A nanobody against a bacterial FeoA-like domain

The target was a bacterial ferrous iron transporter FeoA-like domain-containing protein: MKLSQIKIGQRFRVLKVDSEGEIGKRLVEMGFVFGAEGRVIRVALLGDPIQICLGGYNISIRKSEAEKIIVEQLPECRKIRNRHGRRWWWNR

The starting binder was a nanobody: QVQLVESGGGLVQAGGSLRLSCAVSGRTFSVFRTGWFRQAPGKEREFVATILWINDYTLYADSVKGRFTISRDTAKNMVFLQMNSLKIEDTALYYCAVGLSPNAPRARDPNGYAYWGQGTQVTVSS

Computed backbone of the complex, before any changes:
């Protein structure tokens, strides 16, 4: 699926970038490579720009750029985790 | 906020090898990437290589691909440039630099880097 299809708060993993031309090269330079993991944080009123957290870095991209990034959606929580509680992981 | 100290430059025969080091200190949590640039006399500063701190992804100038390797020691905040099969045209002053934002100008553009080292001279003789 495309990164532009990931909803606010959802996690994703990058599978590839449609990297034809300068836009794709720029996306790779921002860290969008195979296996990179992130979360969509905010989407502006008109769907553009999209703010994401990628590997702990805040990145702002356009919807047209997000359409060039192929991802898989990741699970939101690990409810089956041991009894340590949830203080340190992503449903904080 | 970020300080950079380069080392490892020197004189080497063509076909030889050198390893450059860049010690990155200060507010290193803000660093997104570290790059190497070089400048020969009378020429513009030229991109050599960069490494992203997020995932160690590497980018190289076409002129150095296959000969140079950029790498990082994350525990020590050290960035290295292993230069093999050196050519006379690799002679230059080599700078390391850090970029602070993924949304900054492109990794190949010197304007995408906020802090710079003093440079270390590499001289390749025939």
């Amino acid at each position: 699926m495309k990164l532009s299809q990931i909803k606010i708060g959802q996690r994703f993993r990058v599978l590839k970038v449609d990297s034809e031309g300068e836009i794709g090269k720029r996306l790779v330079e921002m860290g969008f490579v195979f296996g990179a993991e992130g979360r969509v944080i905010r989407v502006a009123l008109l769907g553009d720009p999209i703010q994401i957290c990628l590997g702990g870095y805040n990145i702002s991209i356009r919807k047209s750029e997000a359409e060039k990034i192929i991802v898989e959606q990741l699970p939101e929580c690990r409810k089956i985790r041991n009894r340590h509680g949830r203080r340190w992981w992503w449903n904080r | 906020q970020v300080q950079l100290v380069e080392s490892g430059g020197g004189l080497v025969q063509a076909g030889g090898s050198l390893r450059l080091s860049c010690a990155v200190s200060g507010r290193t949590f803000s660093v997104f990437r570290t790059g190497w640039f070089r400048q020969a006399p009378g020429k513009e500063r030229e991109f050599v290589a960069t490494i992203l701190w997020i995932n160690d992804y590497t980018l190289y100038a076409d002129s150095v691909k296959g000969r140079f390797t950029i790498s990082r020691d994350t525990a020590k905040n050290m960035v290295f440039l292993q230069m093999n099969s050196l050519k006379i045209e690799d002679t230059a002053l080599y700078y390391c630099a850090v970029g602070l934002s993924p949304n900054a100008p492109r990794a190949r553009d010197p304007n995408g880097y906020a802090y710079w080292g003093q440079g270390t001279q590499v001289t390749v003789s025939s």

The site combined a charged helical stretch of the target, from E22 to M30, with neighbouring loops and strands bearing V33, L54, Y57 and I59. Residues are numbered sequentially along each chain, not by an antibody scheme. All structures and effects on binding were computed, not measured. Each step edited the best binder so far, called the reference.

The first edit, L59I, changed a CDR2 leucine resting against target E29. The variant was predicted to bind better and became the reference. Isoleucine kept that contact, while binder L52 gained packing against target E29 and the backbone of binder N103 hydrogen-bonded to target R26. The altered branching may have helped the loops settle.

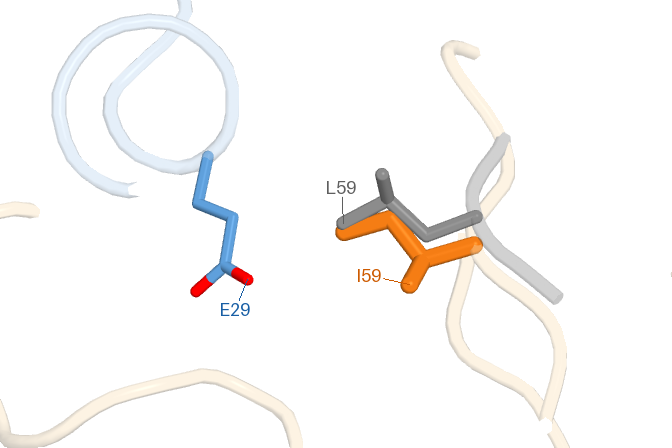
L59I beside target E29, with the old side chain gray, the new one orange and the target blue. Dashes in these pictures mark polar contacts in a single prediction; the text goes by what most predictions agree on, which may be fewer bonds.

In CDR3, R106T replaced an arginine that formed salt bridges with target E22 and E29 and lay against target R26. Predicted affinity was lower, and the edit was dropped. Threonine only grazed E29, probably being too short and uncharged to substitute, even though binder R108 now paired with that glutamate.

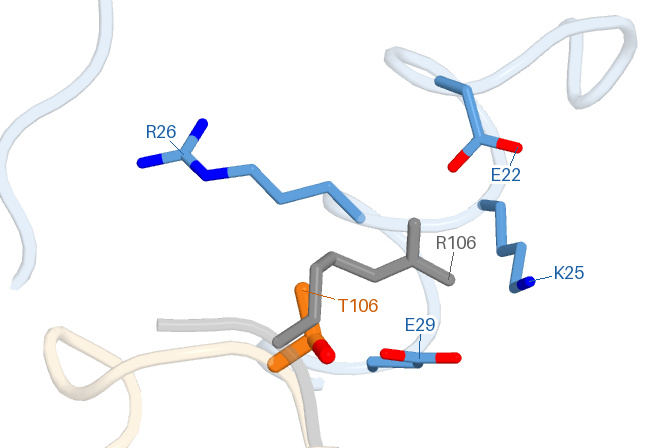
R106T with target E22, K25, R26 and E29.

Next came L52D, I54Y and P105T. The leucine had met target E29, the isoleucine target L54, G55 and Y57, and the proline had brushed target R26. The variant came out far behind in the prediction, with no reliable placement. Aspartate near glutamate could repel, and tyrosine could crowd its neighbours, but neither was tested alone.

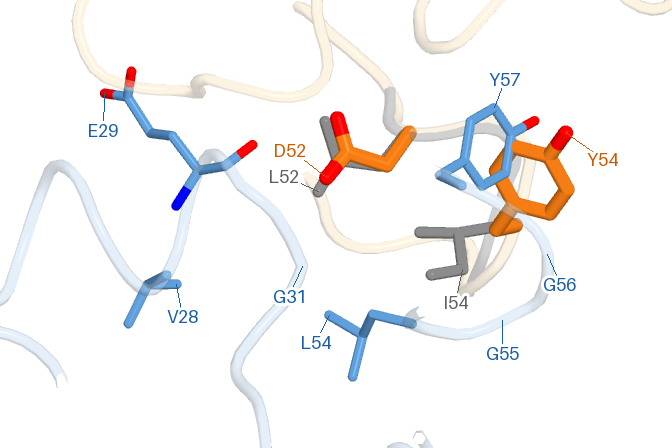
I54Y and L52D laid onto the reference pose, with target V28, E29, G31, L54, G55, G56 and Y57.

N55S, I59P and A107G changed an asparagine at the edge of target G31 and V33, an isoleucine against target E29, and an alanine that met E29 through packing and a backbone hydrogen bond. Binding was predicted to be far worse, and the arrangement was uncertain. Proline restricts a backbone and glycine loosens it, so either may have disturbed the fit.

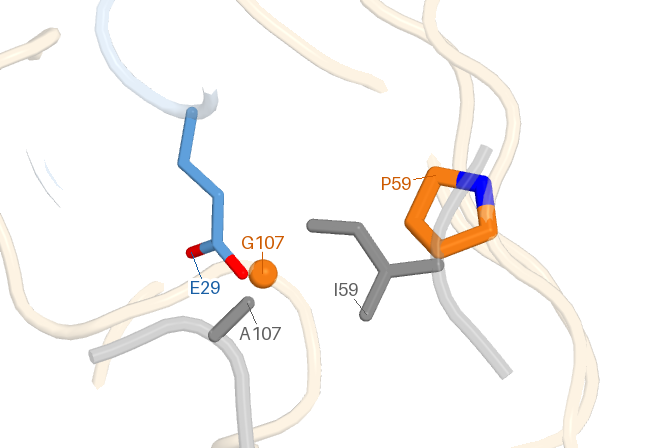
A107G and I59P beside target E29.

W53R replaced a CDR2 tryptophan that scarcely reached target Y57. This design came out ahead in the prediction and was carried forward. Arginine both lay against that tyrosine and hydrogen-bonded to it, plausibly because a flexible polar chain reached where a rigid ring could not. Binder N55 also bonded to the backbone of target F34, and binder R108 paired with target E29, although CDR3 lost hydrogen bonds to target R26 and S60.

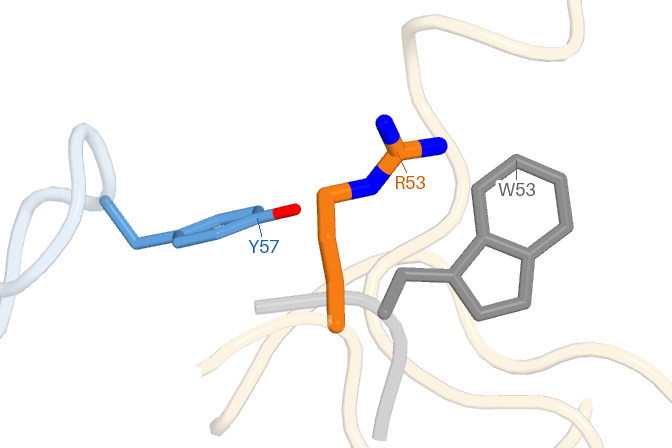
W53R beside target Y57.

The following step combined F32W, L52R and I54L. The CDR1 phenylalanine had rested on target M30 and Y57, the leucine had skirted target V28, E29 and G31, and the isoleucine had nestled among target G31, A36, L54, G55 and Y57. Predicted affinity was far lower, and no dependable complex emerged. A larger ring, a new charge or different branching could each have spoiled the packing.

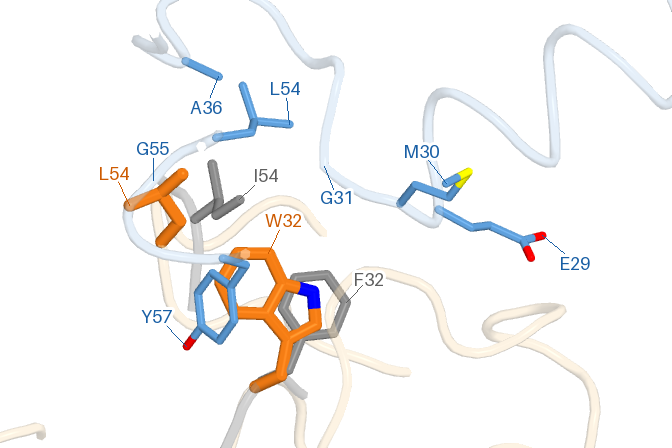
I54L and F32W laid onto the reference pose, with target E29, M30, G31, A36, L54, G55 and Y57.

R33K, L52F and I59N all lay near target E29, which the arginine and leucine had touched lightly and the isoleucine more fully. The variant was predicted to bind worse and was set aside. Phenylalanine packed against E29 and asparagine hydrogen-bonded to it, while lysine found no lasting partner. Binder A107 lost its packing there and binder R108 its salt bridge, perhaps outweighing gains here and elsewhere.

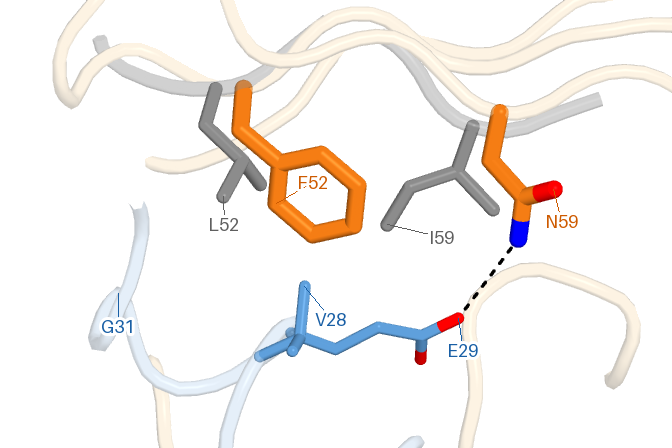
L52F and I59N with target V28, E29 and G31.

A107N, made alone, enlarged the CDR3 alanine that sat against target E29 and bonded to it through the backbone. It fell far behind in the prediction and could not be placed with confidence. In this reference, the loop may have been unable to accommodate a larger, polar side chain.

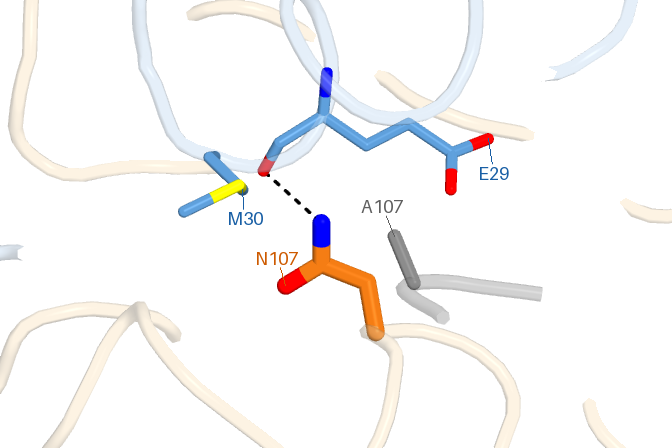
A107N with target E29 and M30.

R106D reversed the charge of the arginine bridging target E22 and E29. Predicted affinity was lower, so the arginine stayed. Aspartate put its negative charge close to E29, probably exchanging attraction for repulsion.

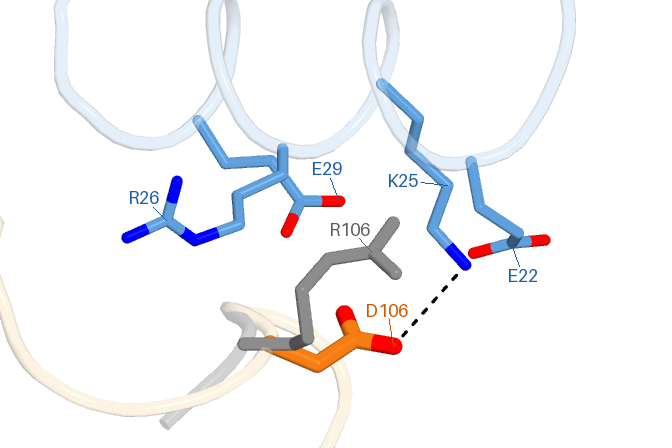
R106D with target E22, K25, R26 and E29.

V31I, P102L and A107E came together. The valine's backbone had bonded to target Y57, the proline had fitted against target M30, Y57 and I59, and the alanine had met target E29. The design was predicted to bind far worse, with no settled orientation. Losing proline's rigidity or bringing an acid toward E29 could be responsible, but the effects were not separated.

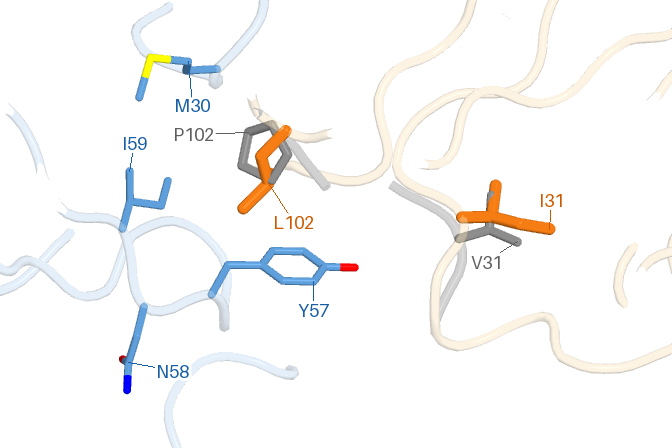
P102L and V31I with target M30, Y57, N58 and I59.

V31T and R108M altered the same CDR1 valine and the CDR3 arginine paired with target E29. Predicted affinity was higher, and both edits were kept. Threonine preserved the backbone bond to target Y57, methionine made no consistent contact, and the backbone of binder A104 gained a hydrogen bond to target R26. These contacts do not clearly explain the gain, but the salt bridge from position 108 appeared dispensable.

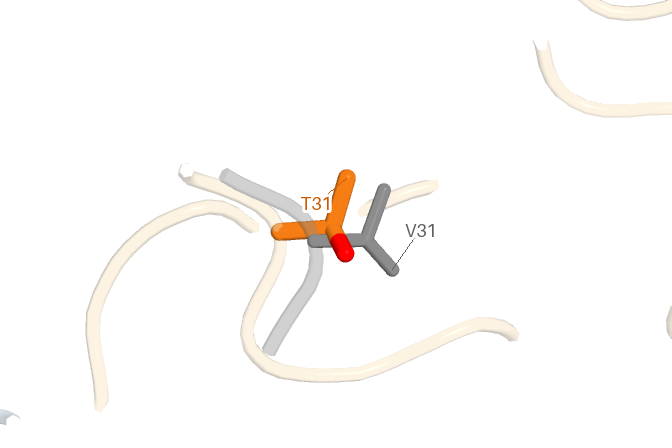
V31T, with no target residue near enough to be drawn.

I59F, N103M and A107N followed. The isoleucine and alanine had both lain against target E29, while the asparagine had bonded to the backbone of target N58. The combination came out ahead in the prediction and became the reference. Phenylalanine spread across target V28 and E29, and methionine packed against target M30 and I59 while its backbone bonded to target R26. Added nonpolar contact was a likely benefit. Binder N107 kept alanine's contacts, suggesting that its earlier poor showing depended on its surroundings.

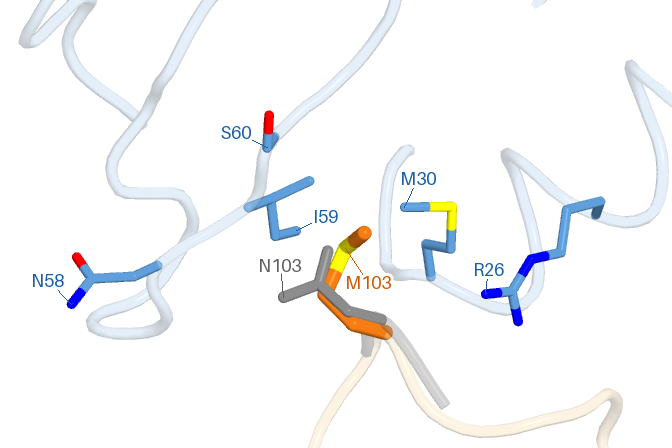
N103M with target R26, M30, N58, I59 and S60.

F32Y and N55G added a hydroxyl to the ring on target M30 and Y57 and removed the side chain bonded to the backbone of target F34. Predicted affinity was far lower, with no trustworthy pose. A buried hydroxyl, a lost hydrogen bond or a looser CDR2 might each account for it.

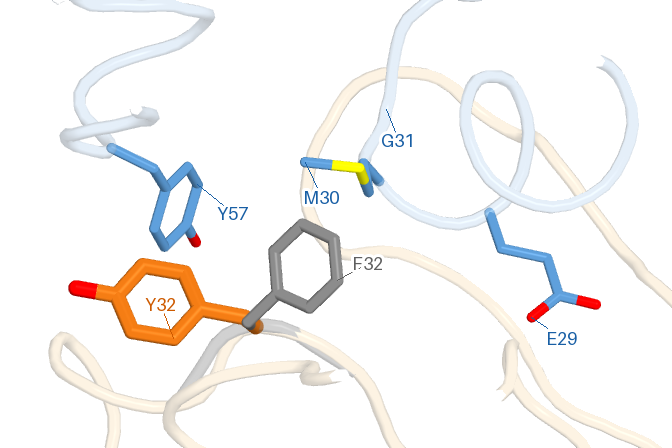
F32Y laid onto the reference pose, with target E29, M30, G31 and Y57.

F59L and P102G replaced the ring covering target V28 and E29 and the proline against target M30, Y57 and I59. The pair finished far behind in the prediction, its position unresolved. Since the starting binder had carried L59, suspicion fell more on glycine, which offers neither proline's surface nor its stiffness.

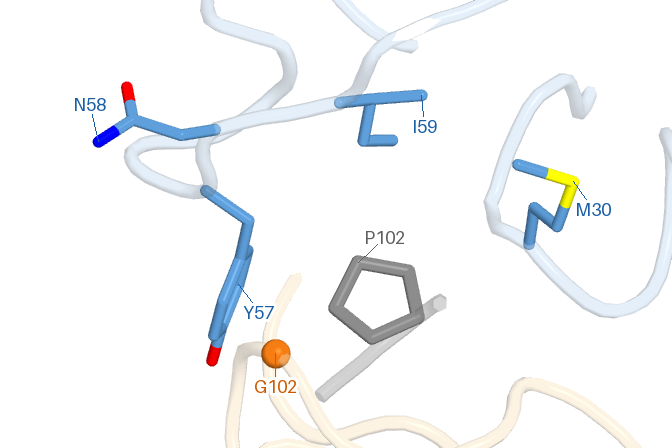
P102G laid onto the reference pose, with target M30, Y57, N58 and I59.

R106H exchanged the arginine spanning target E22, R26 and E29 for histidine. This variant was predicted to bind far worse and gave no credible complex. Shorter and mostly neutral, histidine probably could not sustain the salt bridges, though that does not explain why the setback exceeded those with threonine and aspartate.

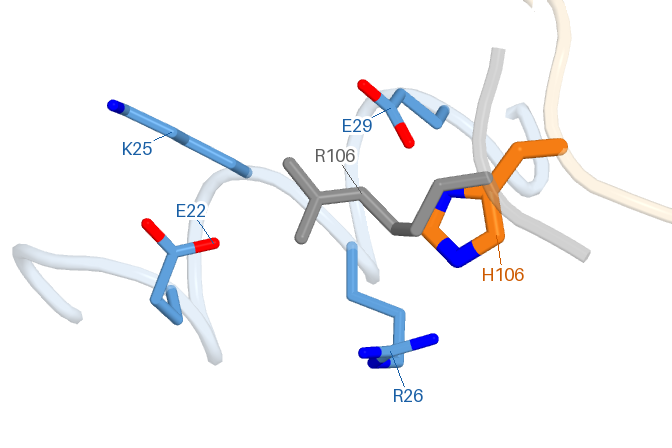
R106H with target E22, K25, R26 and E29.

F59L, N107A and M108R restored starting residues. The phenylalanine had covered target V28 and E29, the asparagine had met E29, and the methionine had lacked a steady partner. Predicted affinity was lower, and the reference stood. Alanine kept the E29 contacts, but leucine and arginine only brushed that residue. Binder I54 gained contact with target A36, while binder M103 lost its bond to target R26. Reduced packing at position 59 may have contributed.

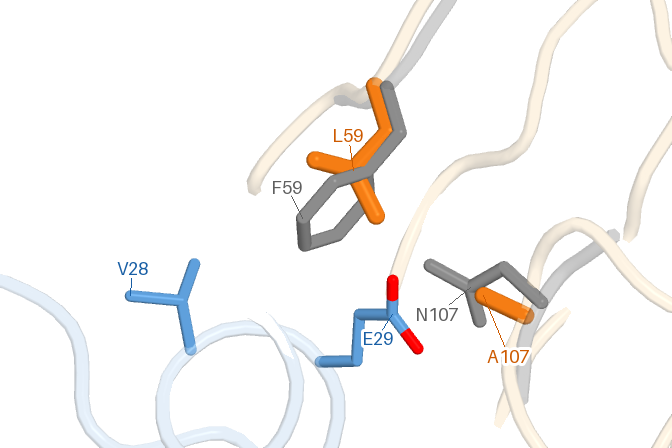
N107A and F59L with target V28 and E29.

The best design overall carried V31T, W53R, L59F, N103M, A107N and R108M. It had a confidently modelled interface and was predicted to bind far better than the start: QVQLVESGGGLVQAGGSLRLSCAVSGRTFSTFRTGWFRQAPGKEREFVATILRINDYTFYADSVKGRFTISRDTAKNMVFLQMNSLKIEDTALYYCAVGLSPMAPRNMDPNGYAYWGQGTQVTVSS

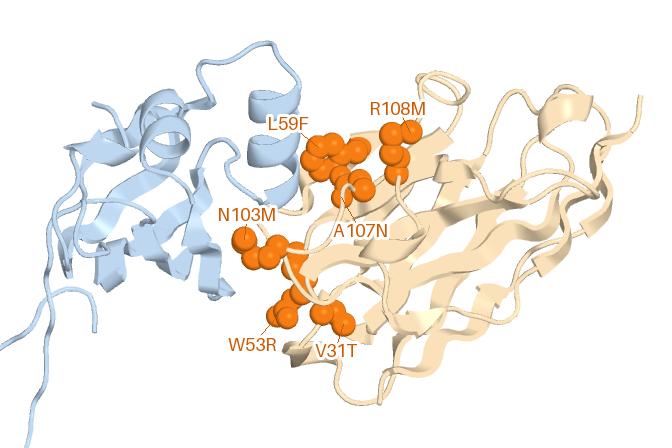
The final complex, with the target pale blue, the binder pale orange and side chains that differ from the start as orange spheres.

Against this target, the predictions favored arginine at binder position 106, reaching target E22 and E29, and at position 53, engaging target Y57. They favored nonpolar packing from binder F32, I54, P102 and M103 across the surface around target M30, Y57 and I59, and from binder F59 over target V28 and E29, although the evidence for these came from combined edits. Hydrogen bonds from binder N55 and the backbone at positions 31, 103, 104 and 107 completed the interface, with asparagine at 107 tolerated only alongside the edits at 59 and 103. The predictions disfavored shorter neutral or acidic residues at 106, along with combinations that brought acids near target E29, reshaped binder F32 or I54, replaced binder P102, or put glycine into the contacting loops.